A site made largely of loops, with hydrophobic side chains lying among charges of both signs, asks a binder to cover nonpolar surface while accommodating the polar groups around it. Such was the site on the FDX-ACB domain of the Thermotoga maritima phenylalanine--tRNA ligase beta subunit, and the binder was a nanobody (VHH). All structures and binding outcomes here were predicted by a model, and none was measured.

Target sequence: PRFPAVRRDISFLLPKGFESVKIIELFKKSGGDLVEEVGVFDIYEGKGIPENMVSVTLYVVFRHPERTLTDEEVNKIFEEMVQKAEREFGIRRR

Starting nanobody: EVQLVESGGGVVQPGGSLRLSCAASGFTVSDDALYWYRQAAGIERELIAYILRSGSTRYVDSVKGRFTISRDNSENTMYLQMNSLRAEDTGLYYCAKIDLYRRYRPPDFIWGQGTLVTVSS

Co-folded model of the target and the binder:
């Protein structure tokens, strides 16, 4: 039987022309086997977004094949994943 | 205070080479991602290449194989080696980083002044 998934969303301000797939790849690498899916949920450029930037919202689905994940452990892993992306790409969550 | 200063632009014939410099102050070039943009007359700035904190580099298709980013921590400078230059490479070249420490404001780019590259026969 499948155990429940846990979903987290995160928005970044990214340079226009930046390939968001690079963040997806980093999330998959840093989250390891617990990351079932990473994708783009929304793209926004308009009010409140600096010129030459775009707001991109990603979603991450976590699942363990043999047990239920707690929110606490997912939050810890997710925070580490986001911090790595912020440092590697020189970007900030929104 | 973070500042970026480009230099090394000039006039060159098609097929020629130039090396641009982006001298940084207020941060260490290896501690953050850095971006190269270019702007042709009448067009918005376009991202052409960048180097990540890890040292990994990315290039848009139009410059891939011809341009190479490097950085030198001892001189706190990023470089863009441009080979096999074409007329369409003409433009104002900027280096940039995202200012992540803007309290009460969203992050935004810090730009250099730009250095002009002209490729003409």
């Amino acid at each position: 039987p499948r155990f429940p998934a846990v979903r987290r969303d995160i928005s970044f301000l990214l340079p226009k022309g930046f390939e968001s797939v690079k963040i997806i790849e980093l999330f998959k690498k840093s989250g390891g086997d617990l990351v079932e899916e990473v994708g783009v949920f929304d793209i926004y450029e308009g009010k409140g977004i600096p010129e030459n930037m775009v707001s991109v919202t990603l979603y991450v689905v976590f699942r363990h094949p043999e047990r239920t994940l707690t929110d606490e452990e997912v939050n810890k892993i997710f925070e580490e994943m986001v911090q790595k992306a912020e440092r590697e790409f020189g970007i900030r969550r929104r | 205070e973070v500042q970026l200063v480009e230099s090394g632009g000039g006039v060159v014939q098609p097929g020629g080479s130039l090396r641009l410099s982006c001298a940084a102050s207020g941060f260490t070039v290896s501690d953050d991602a850095l971006y190269w943009y270019r702007q042709a007359a009448g067009i918005e700035r376009e991202l052409i290449a960048y180097i990540l904190r890890s040292g990994s580099t990315r290039y848009v298709d139009s410059v891939k194989g011809r341009f190479t980013i490097s950085r030198d921590n001892s001189e706190n400078t990023m470089y863009l080696q441009m080979n096999s230059l074409r007329a369409e490479d003409t433009g104002l070249y900027y280096c940039a980083k995202i200012d992540l420490y803007r309290r009460y404001r969203p992050p935004d780019f810090i730009w250099g002044q730009g250095t002009l590259v002209t490729v003409s026969s």

Numbering ran sequentially along each chain, with no antibody scheme. At the start, CDR1 and CDR2 lay against the target's Pro15 to Lys22 stretch and its helical residues Arg87 to Phe89, while CDR3 reached the regions around Met53 and Arg92. Each round made one substitution in the parent, the best design up to that point.

Round 1 tested p.Phe109Lys in CDR3, where the ring had rested against the target's Pro15, Asn52 and Met53. The takeaway was that predicted binding deteriorated sharply. The variant could not be placed reliably on the target, probably because a charged, flexible chain was a poor substitute for a ring on this largely nonpolar patch.

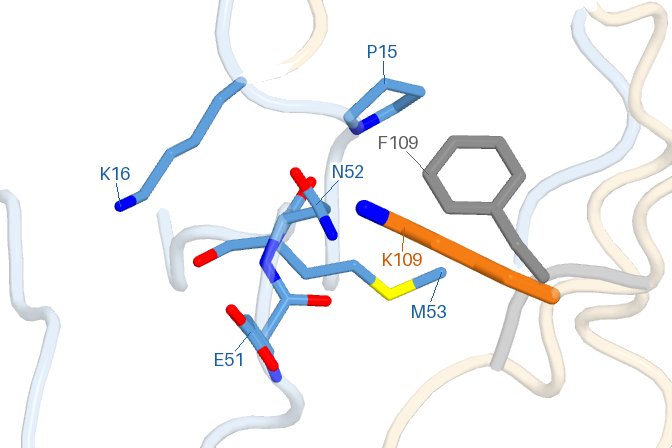
The p.Phe109Lys variant laid onto the parent's pose, with the old side chain gray, the new one orange, and target Pro15, Lys16, Glu51, Asn52 and Met53 blue. These views use one predicted model apiece and draw its polar contacts as dashes; the text goes by what most predictions agree on, which may be fewer bonds.

Round 2 made p.Asp108Met next door, replacing an aspartate that had packed against target Pro50. Seemingly, the variant's predicted affinity was about the same as the parent's. Methionine only grazed target Met53, which suggested that the extra hydrophobic surface found little to cover. The parent was kept.

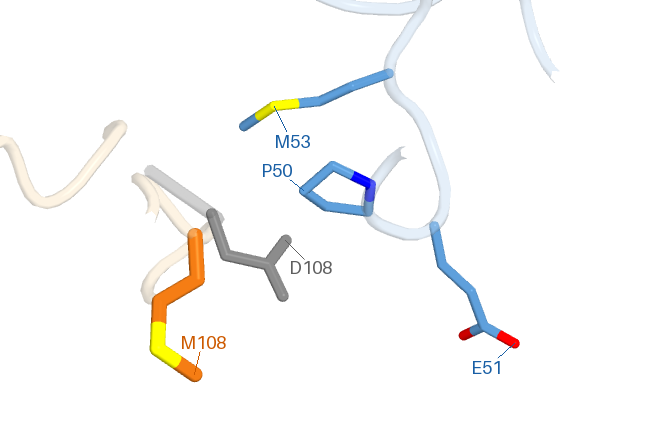
Close-up of p.Asp108Met with target Pro50, Glu51 and Met53.

In round 3, p.Arg102Asp reversed the charge of a CDR3 residue that had no persistent contact with the target. Computed affinity showed an improvement over the parent. The aspartate brushed target Arg92, while binder Asp108 lost its packing against Pro50. Trading a positive charge for a negative one near Arg92 may have helped, since charges interact without close contact. Asp102 was carried forward.

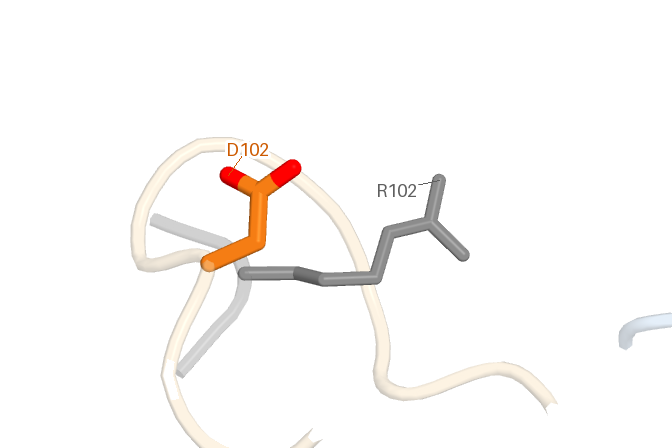
Close-up of p.Arg102Asp, with no target residue near enough to be drawn.

Round 4 introduced p.Tyr50Arg in CDR2, where tyrosine had lain against target Phe18. The upshot was a large deterioration in modelled binding. No dependable bound arrangement emerged. The likely cost was the loss of a contact between two aromatic rings, together with the arrival of a charge that was hard to bury.

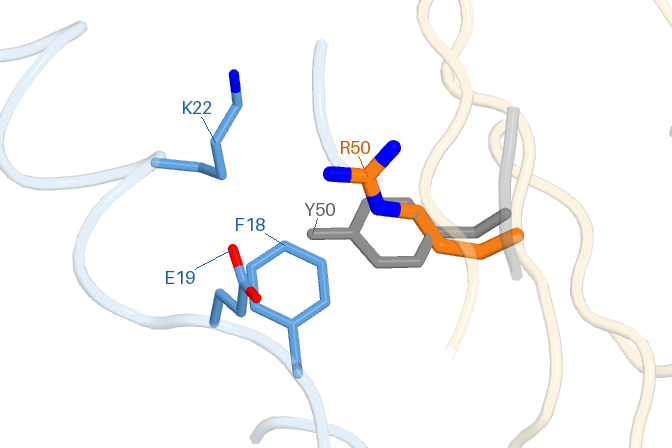
Close-up of p.Tyr50Arg with target Phe18, Glu19 and Lys22.

Round 5 tried p.Ala33Trp in CDR1, at an alanine that had touched target Phe89. Compared with the parent's, the expected affinity appeared far lower. The model gave no trustworthy complex, plausibly because a space that suited a methyl group could not hold an indole ring.

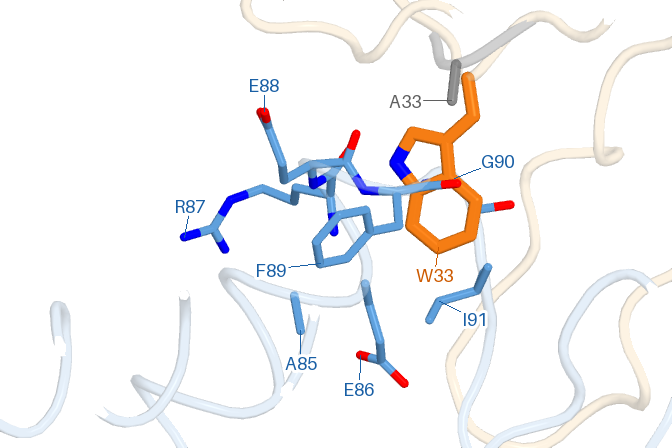
The p.Ala33Trp variant laid onto the parent's pose, with target residues Ala85 through Ile91.

Round 6 brought p.Arg53Lys to CDR2. The arginine had packed against target Glu88 and shared a backbone-to-backbone hydrogen bond with it, while sitting near the like charge of target Arg87. Predicted affinity registered a decline from the parent. Lysine kept both interactions with Glu88 and was no longer close to Arg87, so the contacts did not explain the loss.

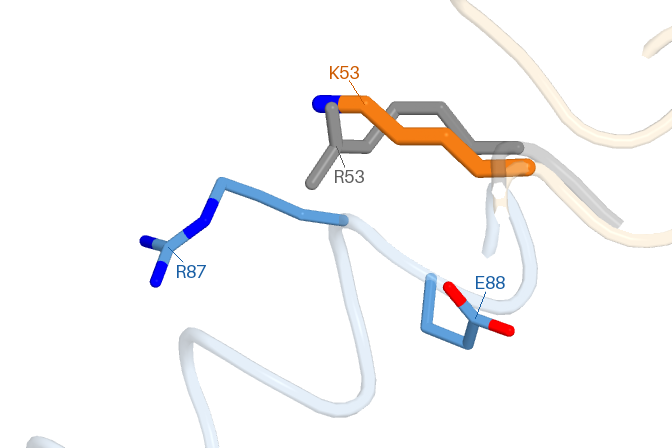
Close-up of p.Arg53Lys with target Arg87 and Glu88.

In round 7, p.Asp32Ile replaced a CDR1 aspartate that had only skimmed target Gly90. The takeaway here was that computed binding deteriorated. Isoleucine packed against Gly90, but binder Tyr35 lost its packing against target Phe18. The branched side chain may have gained its own contact by nudging a more useful one out of place.

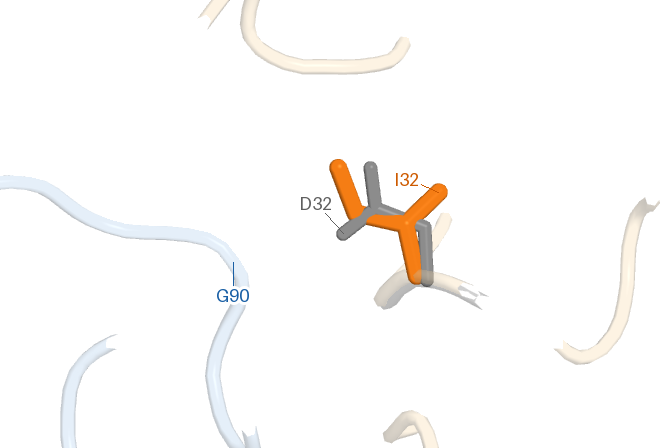
Close-up of p.Asp32Ile with target Gly90.

Round 8 tested p.Ile98Arg in CDR3, where isoleucine had nestled among the target's Pro15, Met53 and Ile91. Seemingly, modelled affinity was far below the parent's. The variant's position on the target was left uncertain. All three neighbours were nonpolar and presumably offered a long, charged side chain little to replace the water it would shed.

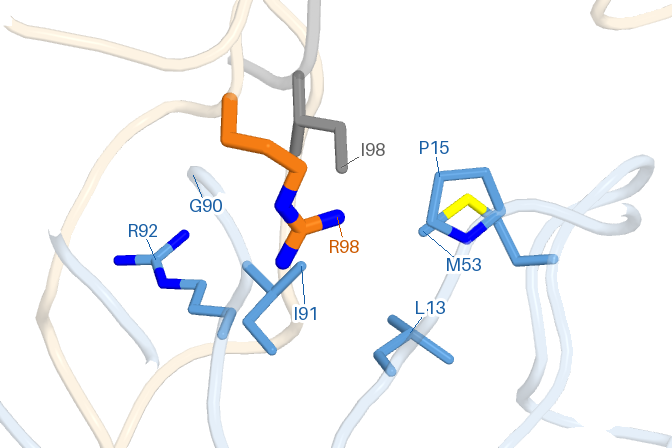
Close-up of p.Ile98Arg with target Leu13, Pro15, Met53, Gly90, Ile91 and Arg92.

Round 9 made p.Ser54Ile in CDR2, where serine had hydrogen-bonded to target Glu88 through both backbone and side chain. The affinity prediction marked a steep decline from the parent. No reliable complex was available to inspect. Isoleucine had no hydroxyl to offer the carboxylate, and its bulk may have added to the problem.

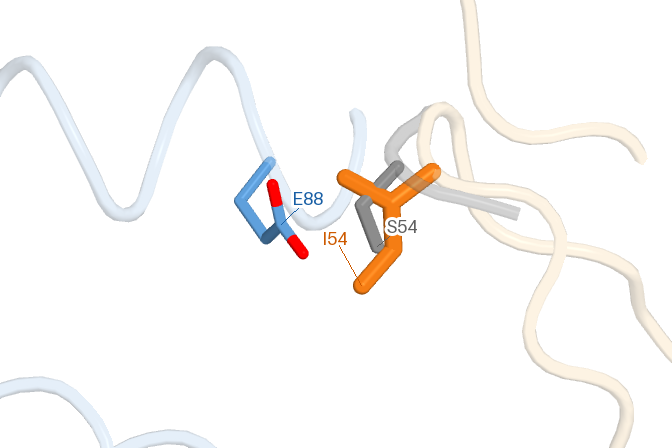
Close-up of p.Ser54Ile with target Glu88.

Round 10 introduced p.Asp108Phe. In this parent, the aspartate had made only glancing contact with target Pro50, Glu51 and Met53. In short, predicted binding deteriorated. The ring merely brushed Met53, so it probably remained exposed, with no pocket to fill.

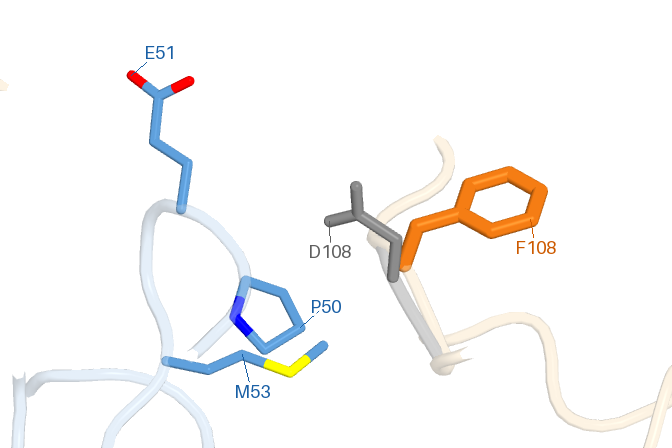
Close-up of p.Asp108Phe with target Pro50, Glu51 and Met53.

In round 11, p.Asp108Gly removed the same lightly engaged side chain. The variant's computed affinity appeared lower than the parent's. Only a faint contact with target Met53 remained, and glycine may have loosened the loop. Since methionine had been tolerated in an earlier parent, losing the charge alone seemed an unlikely cause. Asp108 stayed.

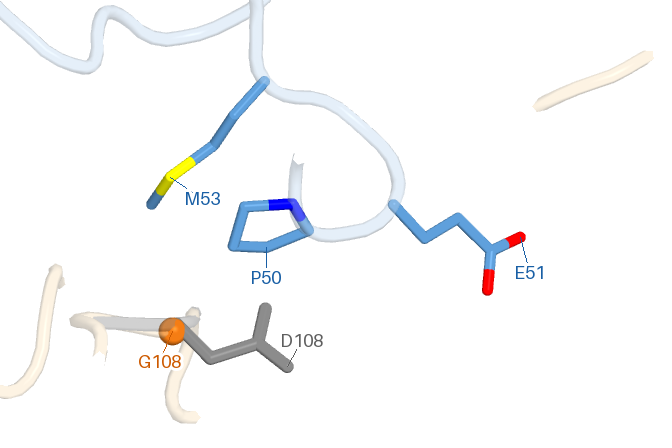
Close-up of p.Asp108Gly with target Pro50, Glu51 and Met53.

Round 12 tried p.Leu100Phe in CDR3. Leucine had lain along target Gly90, Ile91 and Arg92, with a backbone hydrogen bond to Arg92. Expected affinity showed a large decline from the parent. The model could not seat the variant with confidence. Both residues were hydrophobic, which pointed to the size and flat shape of the ring as the likely difficulty.

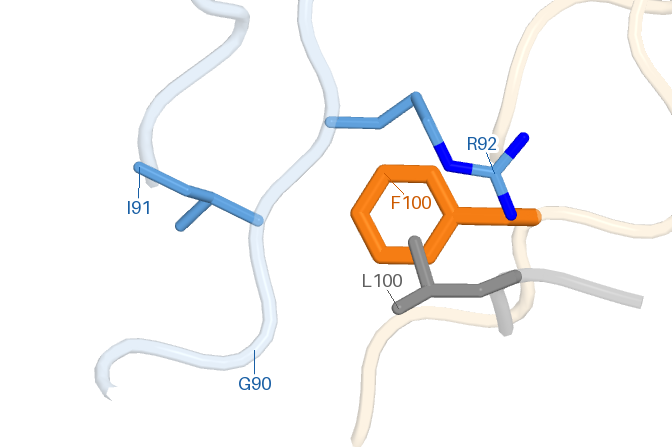
Close-up of p.Leu100Phe with target Gly90, Ile91 and Arg92.

Round 13 tested p.Arg58Asp in CDR2, where arginine had packed against target Lys22, another positive residue. The takeaway was that predicted binding improved. Aspartate kept the packing and formed a salt bridge with Lys22, and binder Asp108 regained its packing against target Pro50. Turning repulsion into attraction apparently outweighed the new proximity to negatively charged target Glu19. Asp58 joined Asp102 in the parent.

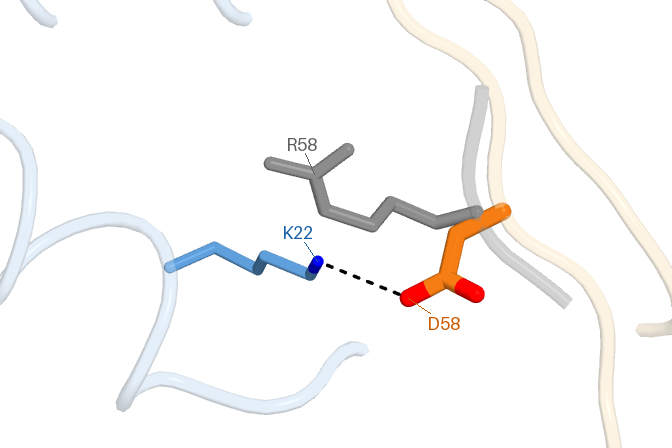
Close-up of p.Arg58Asp with target Lys22.

In round 14, p.Tyr101Ser replaced a CDR3 tyrosine that had just reached target Arg92. Seemingly, the variant's modelled affinity was higher than the parent's. Serine touched Arg92 just as lightly, leaving the gain unexplained by contacts, although a small polar residue may have suited the loop better than a little-used ring. Ser101 was carried forward.

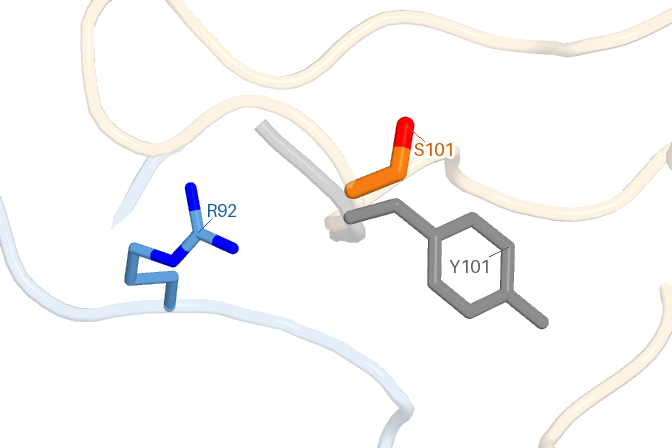
Close-up of p.Tyr101Ser with target Arg92.

Round 15 made p.Ser101Gly at that same position on the fringe of target Arg92. Computed affinity recorded a decline from the parent. The light touch persisted and binder Pro107 gained packing against target Leu13, but binder Asp102 lost a backbone hydrogen bond to Arg92, and binder Pro106 lost its packing against target Pro50. Glycine's freedom may have let CDR3 shift in a way that serine did not. Ser101 stayed.

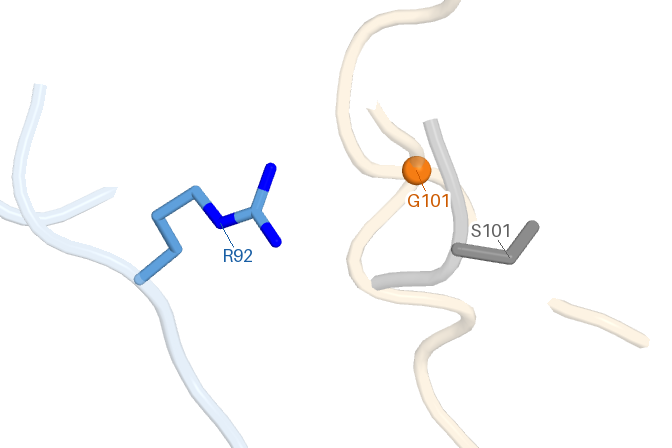
Close-up of p.Ser101Gly with target Arg92.

Round 16 introduced p.Ser54Ala at the CDR2 serine that had hydrogen-bonded to target Glu88. The upshot was that predicted binding deteriorated greatly. The backbone hydrogen bond survived and binder Pro107 gained packing against target Leu13 and Arg92, but the side-chain bond was gone. Because alanine added no bulk, the missing hydroxyl was the simplest explanation for both this result and that of isoleucine.

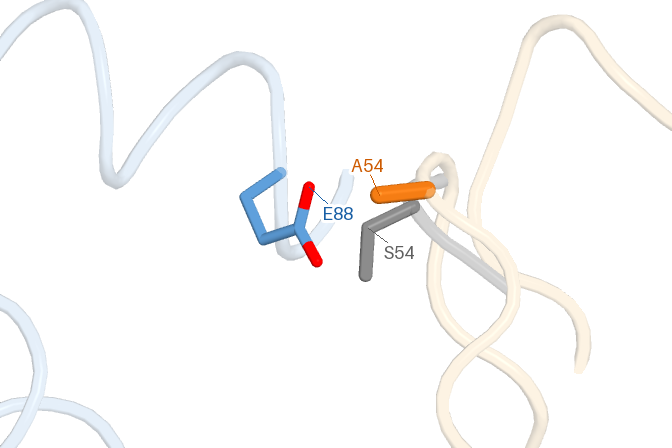
Close-up of p.Ser54Ala with target Glu88.

Round 17 applied p.Leu100Phe to the parent that now included Asp58 and Ser101. Leucine had packed against target Ile91 and Arg92, keeping its backbone hydrogen bond to the latter. The variant's expected affinity appeared far lower than the parent's. Again no credible placement emerged, suggesting that the ring fitted poorly in either background.

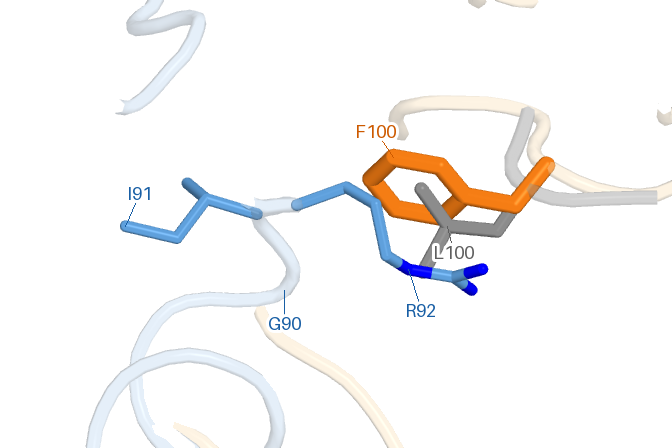
Close-up of p.Leu100Phe beside target Gly90, Ile91 and Arg92.

The best design overall was the round 14 variant, p.Arg58Asp + p.Tyr101Ser + p.Arg102Asp. Its predicted binding was far better than that of the start, and its interface was modelled with confidence.

Final nanobody: EVQLVESGGGVVQPGGSLRLSCAASGFTVSDDALYWYRQAAGIERELIAYILRSGSTDYVDSVKGRFTISRDNSENTMYLQMNSLRAEDTGLYYCAKIDLSDRYRPPDFIWGQGTLVTVSS

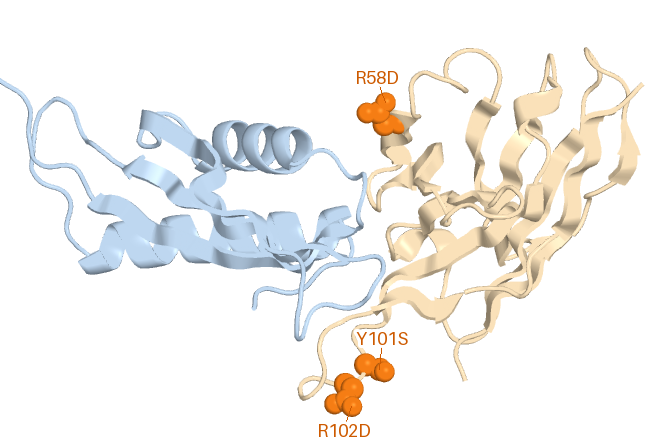
The whole final complex, with the target pale blue, the binder pale orange, and the side chains that differ from the start as orange spheres.

Taken together, the predictions favored an interface carried by closely fitted nonpolar side chains. The binder's Ile98 and Phe109 covered target Pro15 and Met53, aromatic Tyr50 met target Phe18, small Ala33 sat against target Phe89, and aliphatic Leu100 followed target Ile91 and Arg92. Binder Tyr35, never varied, added a hydrogen bond to the backbone of target Phe89.

Among the binder's polar positions, the predictions favored a serine hydroxyl at 54 for target Glu88, arginine over lysine at 53, and aspartate over arginine at 58 and 102, near target Lys22 and Arg92 respectively. Serine was preferred to both tyrosine and glycine at 101. They disfavored isoleucine at 32 and phenylalanine or glycine at 108, and they weighed most heavily against positive charge at 50, 98 or 109, large rings at 33 or 100, and loss of the hydroxyl at 54.